Recognition of a DUF982 protein surface by a nanobody

The nanobody in this study covers a mostly helical surface of a DUF982 domain-containing protein from the Rhizobium/Agrobacterium group. Aromatic and aliphatic side chains lie there beside charged groups and a loop with accessible backbone. Structures and outcomes alike come from computation, and nothing has been measured.

Target sequence: MTDEKPWKRPLTIAIGSVKYVVKSARDAAWLLADKWPVLTGDAFVRALKACAAVMEGKRGGGHARQALIAAARDANLQIEG

Starting nanobody sequence: QVQLVESGGGLVQAGGSLRLSCAVSGRTDDILSLGWFRQAPGKEREFVATIIVIVNLPLYADSVKGRFTISRDTAKNMVFLQMNSLKIEDTALYYCAVRVPSSTTGYSNPANYNYWGQGTQVTVSS

Computed backbone of the complex, before any changes:
């Protein structure tokens, strides 16, 4: 519903041959929903929940950023930023 | 084993609103997402909105974000699409669709949805 302000430090996550720049909880939610290499697992679900909470205004944008980093690490993806 | 029945379509002037409903019945305990897709004449079916069930997270196509709202009534097994500020280009046959467990991501990809309704027509005039 409400777009979150862009993160001050965007993340770049490599999935396959593509690097995705993630600037917000909205970007993170779409990356998880549409491009992520796994559909299950605690870290993946927690990242989706964090994105939902930020987009609903219940948490600050850093909450989703931290959860996305954890999900990327769990999925053994390269992260920059 | 999931049945979907859409309703609420019709003719509306640009700038107007419509609310689509989808009644979901059958085996509903394995649903991963419920969503709306649309197809205009001569075009491929395109993503409009979906809800990822486990986290109750709505996602929207860029073309409808801010104008359309997807919602659920879980007790009644209903999915809704509130469509505001309608444009002529929103004219299409709107389908409700359900995705059940699979090994792939792609919640916006119609190929990943297992059950479909018959569609309800939305026509937006100037």
């Amino acid at each position: 519903m409400t777009d979150e302000k862009p993160w001050k430090r965007p993340l770049t996550i490599a999935i396959g041959s593509v690097k995705y720049v993630v600037k917000s909880a909205r970007d993170a939610a779409w990356l998880l929903a549409d491009k992520w290499p796994v559909l299950t697992g605690d870290a993946f679900v927690r990242a989706l929940k964090a994105c939902a909470a930020v987009m609903e205004g219940k948490r600050g944008g850093g909450h989703a950023r931290q959860a996305l980093i954890a999900a990327a690490r769990d999925a053994n993806l390269q992260i920059e930023g | 084993q999931v049945q979907l029945v859409e309703s609420g379509g019709g003719l509306v002037q640009a700038g107007g609103s419509l609310r689509l409903s989808c009644a979901v019945s059958g085996r509903t305990d394995d649903i991963l997402s419920l969503g709306w897709f649309r197809q205009a004449p001569g075009k491929e079916r395109e993503f409009v909105a979906t809800i990822i069930v486990i986290v109750n997270l709505p996602l929207y196509a860029d073309s409808v974000k801010g104008r359309f709202t997807i919602s659920r009534d879980t007790a009644k097994n209903m999915v809704f699409l509130q469509m505001n500020s309608l444009k002529i280009e929103d004219t299409a046959l709107y389908y409700c669709a359900v995705r059940v467990p699979s090994s792939t991501t792609g919640y916006s990809n119609p190929a990943n949805y297992n059950y479909w309704g018959q569609g309800t027509q939305v026509t937006v005039s100037s």

Numbering runs sequentially along each chain rather than by an antibody scheme. Residues belong to the nanobody unless marked as the target's. At the start, CDR2 meets target W30, V45, L48, K49 and A52, while CDR3 follows target A33, D34, W36 and L39. Framework F47 also touches target W30, and D62 forms a salt bridge with target R26. Each round is compared with the parent, the best design up to that point.

The first round combines L59N in CDR2 with Y107F in CDR3, and the calculation disfavors it. In the parent, L59 rests against target W30, and Y107 touches target A33 and L39 while making backbone hydrogen bonds. The variant cannot be placed reliably. A polar amide may suit the indole poorly, but the loss of the tyrosine hydroxyl could also matter.

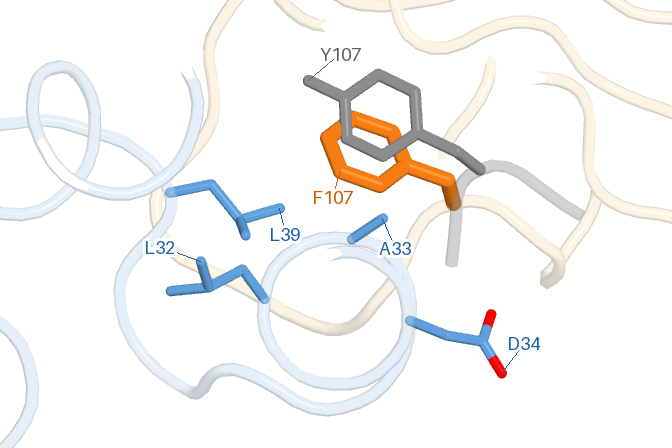
Y107F near target A33, D34 and L39, with the old side chain gray, the new one orange and target residues blue. Only one of the repeated predictions is pictured each time, with dashes for its possible hydrogen bonds; only those that persist from model to model count as bonds in the text.

Next comes I52L in CDR2, whose predicted effect is negative. Leucine touches target L48 just as isoleucine does. Elsewhere, G106 gains a backbone hydrogen bond with target D34, and T105 loses touch with target L39. This small exchange offers no clear explanation.

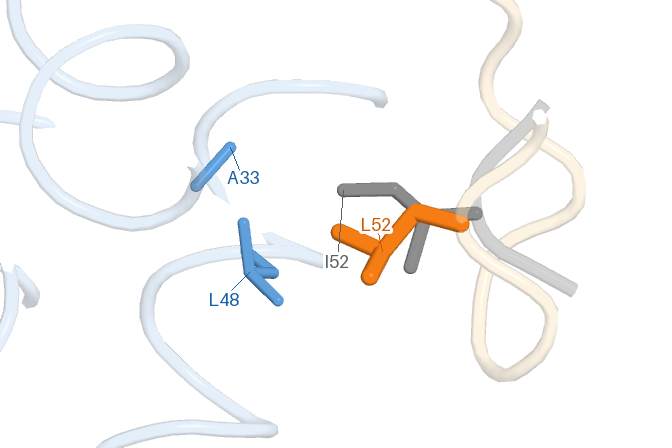
I52L with target A33 and L48.

T104W and G106Y, both in CDR3, are strongly disfavored together. T104 only grazes target L39 in the parent, whereas G106 bonds backbone to backbone with target A33. No dependable complex emerges for the variant. Two large rings may crowd a loop that runs close to the target.

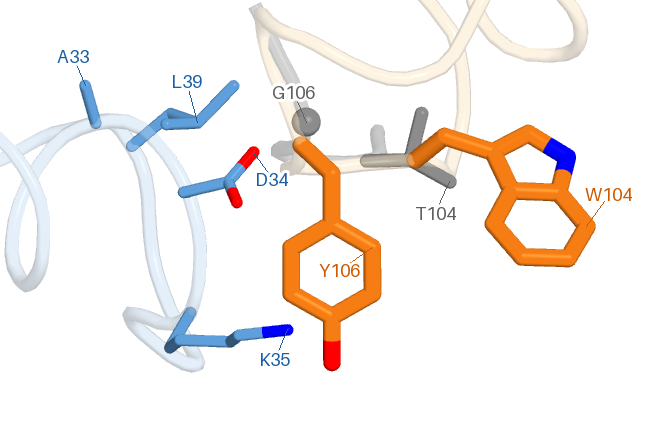
T104W and G106Y beside target A33, D34, K35 and L39.

For Y107I, the predicted effect is positive. Isoleucine gives up the tyrosine's contact with target L39 and lies against target A33 and D34, keeping the backbone hydrogen bond to the latter. G106 now bonds with the backbone of target D34, and T105 reaches target K35. The compact side chain seems to let the loop settle along the helix end. This design becomes the parent.

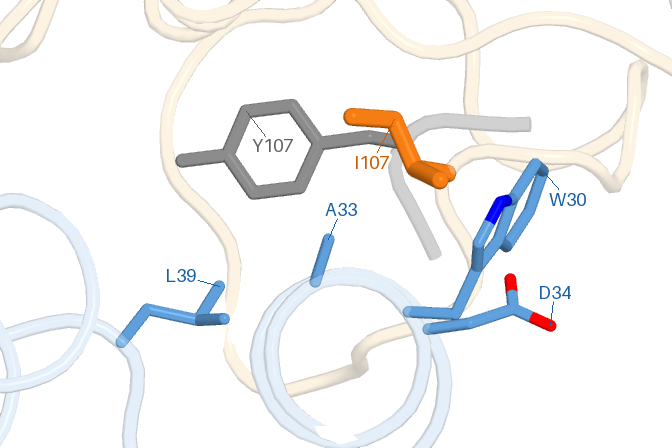
Y107I among target W30, A33, D34 and L39.

Pairing L59A with R99M in CDR3 has a large negative predicted effect. Alanine still touches target W30, with much less surface to offer, and methionine loses the arginine's marginal contact with target L39. The salt bridge from D62 to target R26 disappears, as do the contacts just gained by T105 and G106. Either change could be responsible.

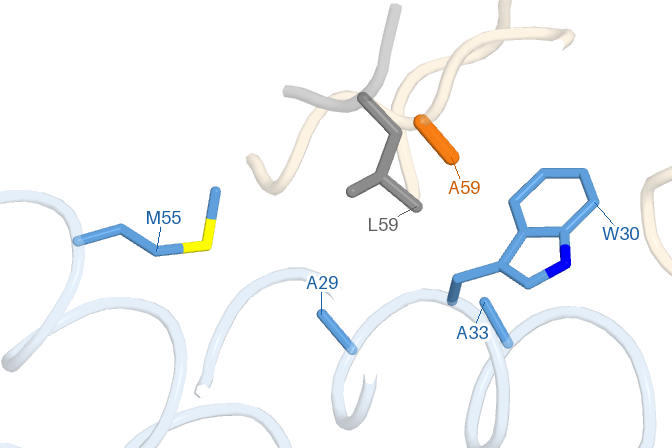
L59A near target A29, W30, A33 and M55.

I52L returns with S102G in CDR3, and the calculation favors the pair. Position 52 now leans on target A33 instead of target L48, while glycine gives up the serine's faint contact with target L39. Since I52L alone was disfavored in the starting design, the gain may reflect a more flexible loop, the presence of I107, or both. Both changes are carried forward.

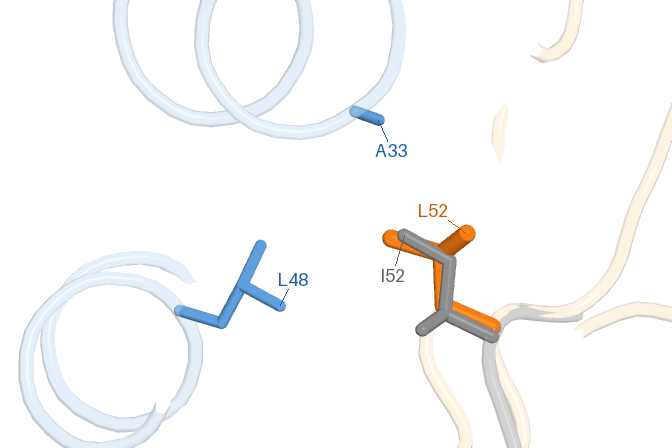
I52L shown with target A33 and L48.

V55I in CDR2, together with G106Y, is heavily disfavored. Isoleucine keeps the valine's contacts with target L48 and K49. Tyrosine presses against target D34 and K35, but the glycine's backbone hydrogen bonds vanish, along with the one from I107 to target A33. The lost bonds point toward position 106, though neither change is isolated.

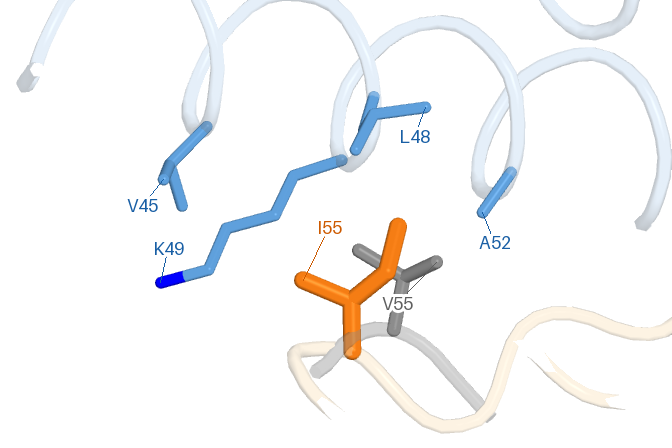
V55I beside target V45, L48, K49 and A52.

With L59S and I107L, the predicted effect is strongly negative. Serine still meets target W30, and leucine keeps the isoleucine's neighbors but lacks its backbone bond to target A33. The nanobody moves, separating F47 from target W30 and I54 from target V45. Less hydrophobic cover at 59 or different branching at 107 could unsettle the fit.

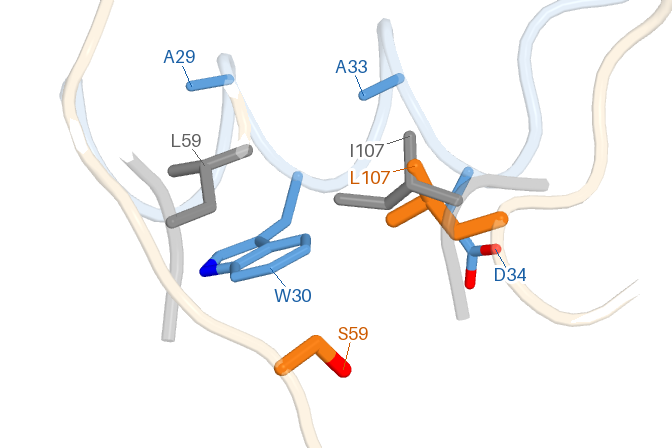
L59S and I107L with target A29, W30, A33 and D34.

The single change L57D in CDR2 is strongly disfavored by the calculation. Leucine lies against target A52 and M55, whereas aspartate forms a salt bridge with target R26 and a hydrogen bond to target W30. The nanobody repositions, bringing T50 and L52 to target W30 but pulling I54 from target V45 and V55 from target L48. The new polar bonds apparently do not repay the hydrophobic contacts surrendered.

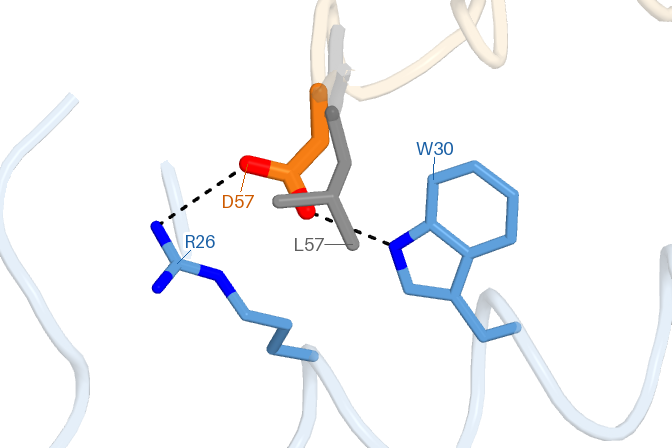
L57D with target R26 and W30, the old binder laid onto the new pose.

One round combines L52P, V55Q, I107L and S108P across CDR2 and CDR3, with a sharply negative predicted effect. In the parent, these positions supply contacts with target A33, L48 and K49 and hydrogen bonds to target D34. The variant has no reliable placement. Proline restricts the backbone and removes its hydrogen bond donor, a plausible cost at 108, but the changes cannot be separated.

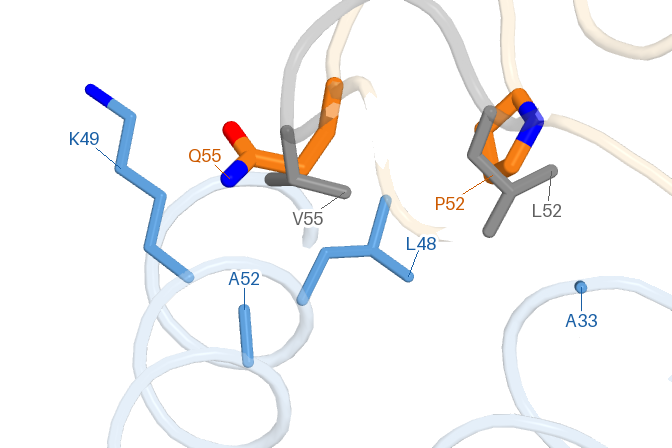
L52P and V55Q near target A33, L48, K49 and A52.

The calculation strongly disfavors T105G with S108N. T105 hydrogen-bonds to the backbone of target W36 and touches target L39, while glycine merely brushes target D34. Asparagine keeps the backbone bond to target D34 and meets target W30, but loses the serine's side-chain bond. Removing these well-placed hydroxyls probably loosens CDR3.

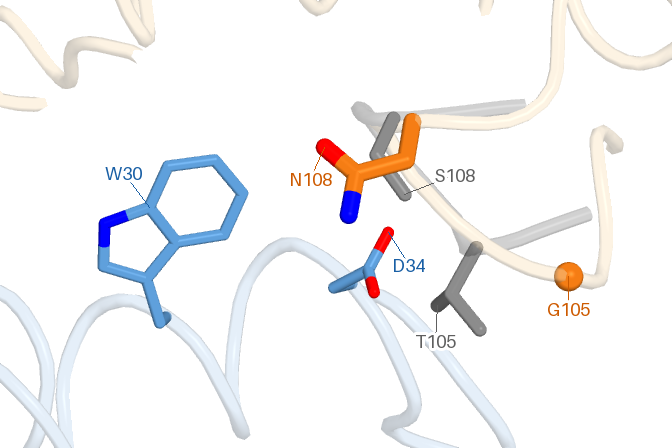
T105G and S108N with target W30 and D34, the old binder laid onto the new pose.

L57I with G106Y also has a large negative predicted effect. Isoleucine preserves the contacts with target A52 and M55. Tyrosine again trades the glycine's backbone bonds for contact with target D34 and K35, and I107 loses its bond to target A33. The same pattern with a different partner change suggests that position 106 has little room for a ring.

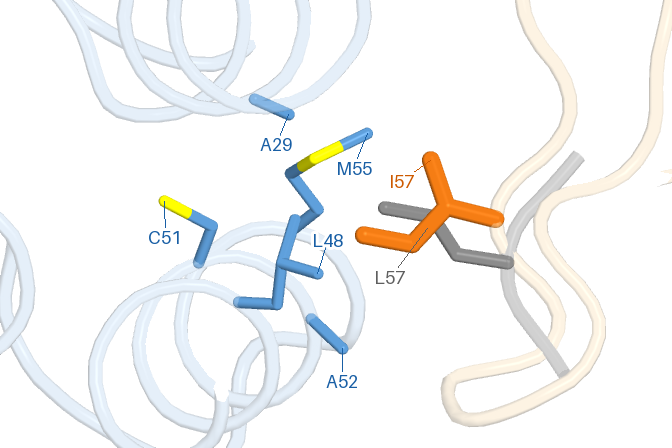
L57I among target A29, L48, C51, A52 and M55.

S108R on its own is strongly disfavored. Arginine replaces the serine's hydrogen bonds to target D34 with a salt bridge and touches target W30. It also brings positive charge close to target K35, and I107 loses its backbone bond to target A33. Repulsion and bulk appear to outweigh the new ion pair.

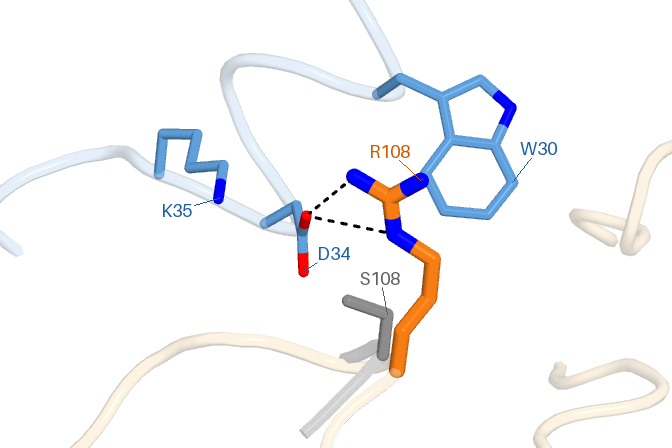
S108R beside target W30, D34 and K35.

L57D reappears alongside P101F in CDR3, and the predicted effect is positive. The nanobody repositions much as it does with L57D alone, with aspartate bonded to target R26 and W30, and with target V45 and L48 released by CDR2. However, where proline has no lasting contact, phenylalanine reaches target F44 and V45. Because L57D alone was strongly disfavored in this same parent, P101F makes the difference, probably by covering hydrophobic surface that the move leaves open. The pair enters the parent.

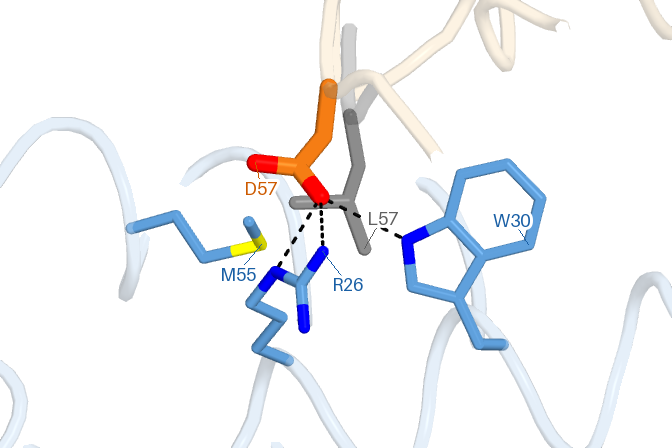
L57D with target R26, W30 and M55, the old binder laid onto the new pose.

V55I, P58G, F101Y and T105S, spanning CDR2 and CDR3, are favored as a group. In the new orientation, V55 sits among target A29, C51, A52 and M55, and isoleucine adds target W30. G58 retains the proline's backbone bond to target R26. Tyrosine extends the ring's contacts to target L48, while serine keeps the bond to the backbone of target W36 but drops those to target D34 and K35. Fuller hydrophobic contact may explain the gain, though no single change can be credited. All four are kept.

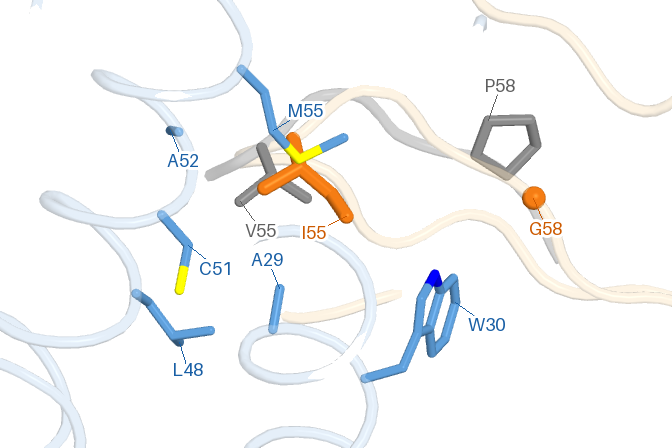
V55I and P58G near target A29, W30, L48, C51, A52 and M55.

L59V leaves the prediction essentially unchanged. Valine touches target W30 as leucine does, so a somewhat smaller branched side chain seems sufficient here. The parent keeps L59.

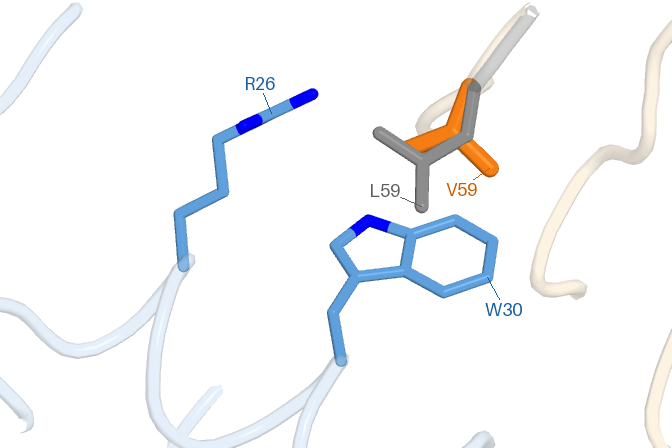
L59V with target R26 and W30.

For D57F with T104N, the predicted effect is strongly negative. Phenylalanine forfeits the aspartate's bonds to target R26 and W30 and lies against target A52, M55 and E56. Asparagine loses the threonine's slight contact with target L39. Earlier contacts return, including F47 with target W30 and I54 with target V45, as the nanobody moves again. This suggests that D57 holds the newer orientation, although T104N may contribute.

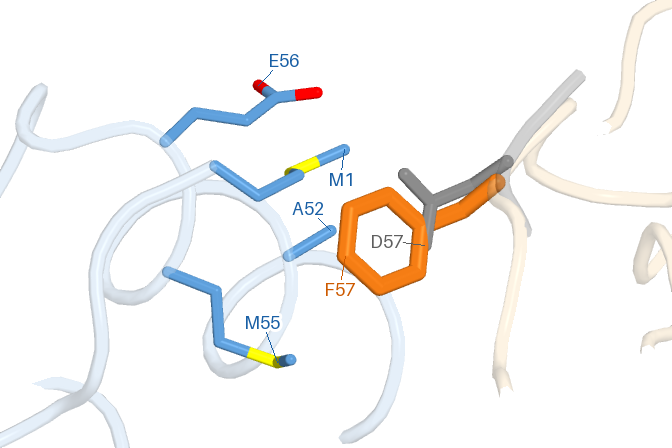
D57F with target A52, M55 and E56, the old binder laid onto the new pose.

The calculation strongly disfavors I55F. Phenylalanine keeps contact with target A29, A52 and M55 but loses the isoleucine's contacts with target W30 and C51. The flat ring is probably too large or the wrong shape for this hollow between helices.

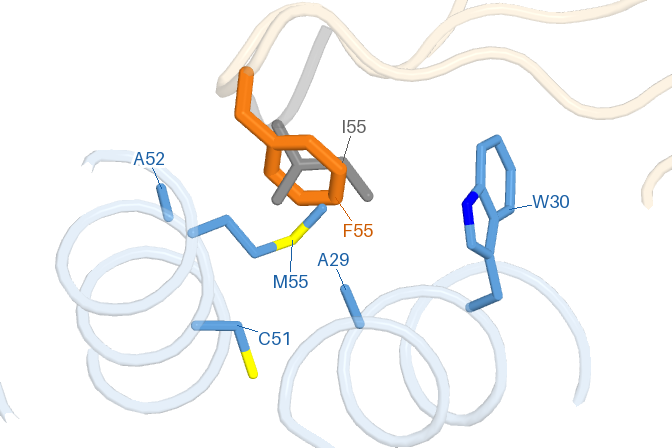
I55F among target A29, W30, C51, A52 and M55.

The best design overall is the parent formed by V55I, P58G, F101Y and T105S. Relative to the start it carries I52L, V55I, L57D, P58G, P101Y, S102G, T105S and Y107I. The calculation strongly favors it over the starting nanobody and models its interface with confidence.

Final nanobody sequence: QVQLVESGGGLVQAGGSLRLSCAVSGRTDDILSLGWFRQAPGKEREFVATILVIINDGLYADSVKGRFTISRDTAKNMVFLQMNSLKIEDTALYYCAVRVYGSTSGISNPANYNYWGQGTQVTVSS

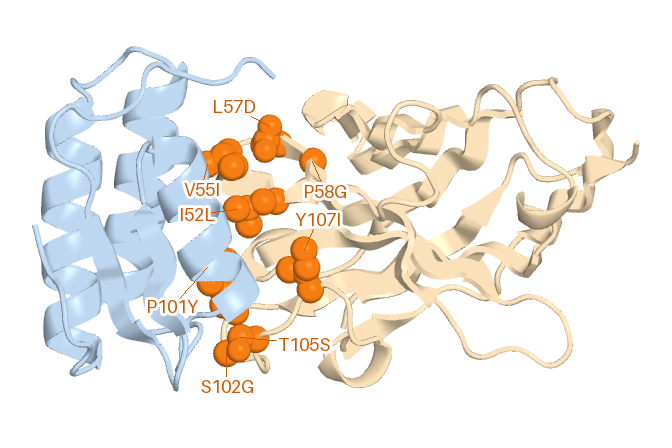
The whole final complex, with the target pale blue, the binder pale orange and side chains that differ from the start as orange spheres.

On this target, the predictions favor aliphatic side chains around target W30, supplied by L52, I55, I107 and leucine or valine at 59. Position 55 suits a branched side chain that fits between target A29, C51, A52 and M55. Aspartate at 57, facing target R26 and W30, is favored in partnership with an aromatic ring at 101 that covers target F44 and V45. Along target D34 to L39, the calculation prefers a close-running CDR3, with a small hydroxyl side chain at 105, glycine at 106 and serine at 108. It disfavors phenylalanine at 55, arginine at 108, and the combinations that put tyrosine at 106 or alanine, serine or asparagine at 59. A new salt bridge is not enough when it costs backbone hydrogen bonds or leaves hydrophobic surface uncovered.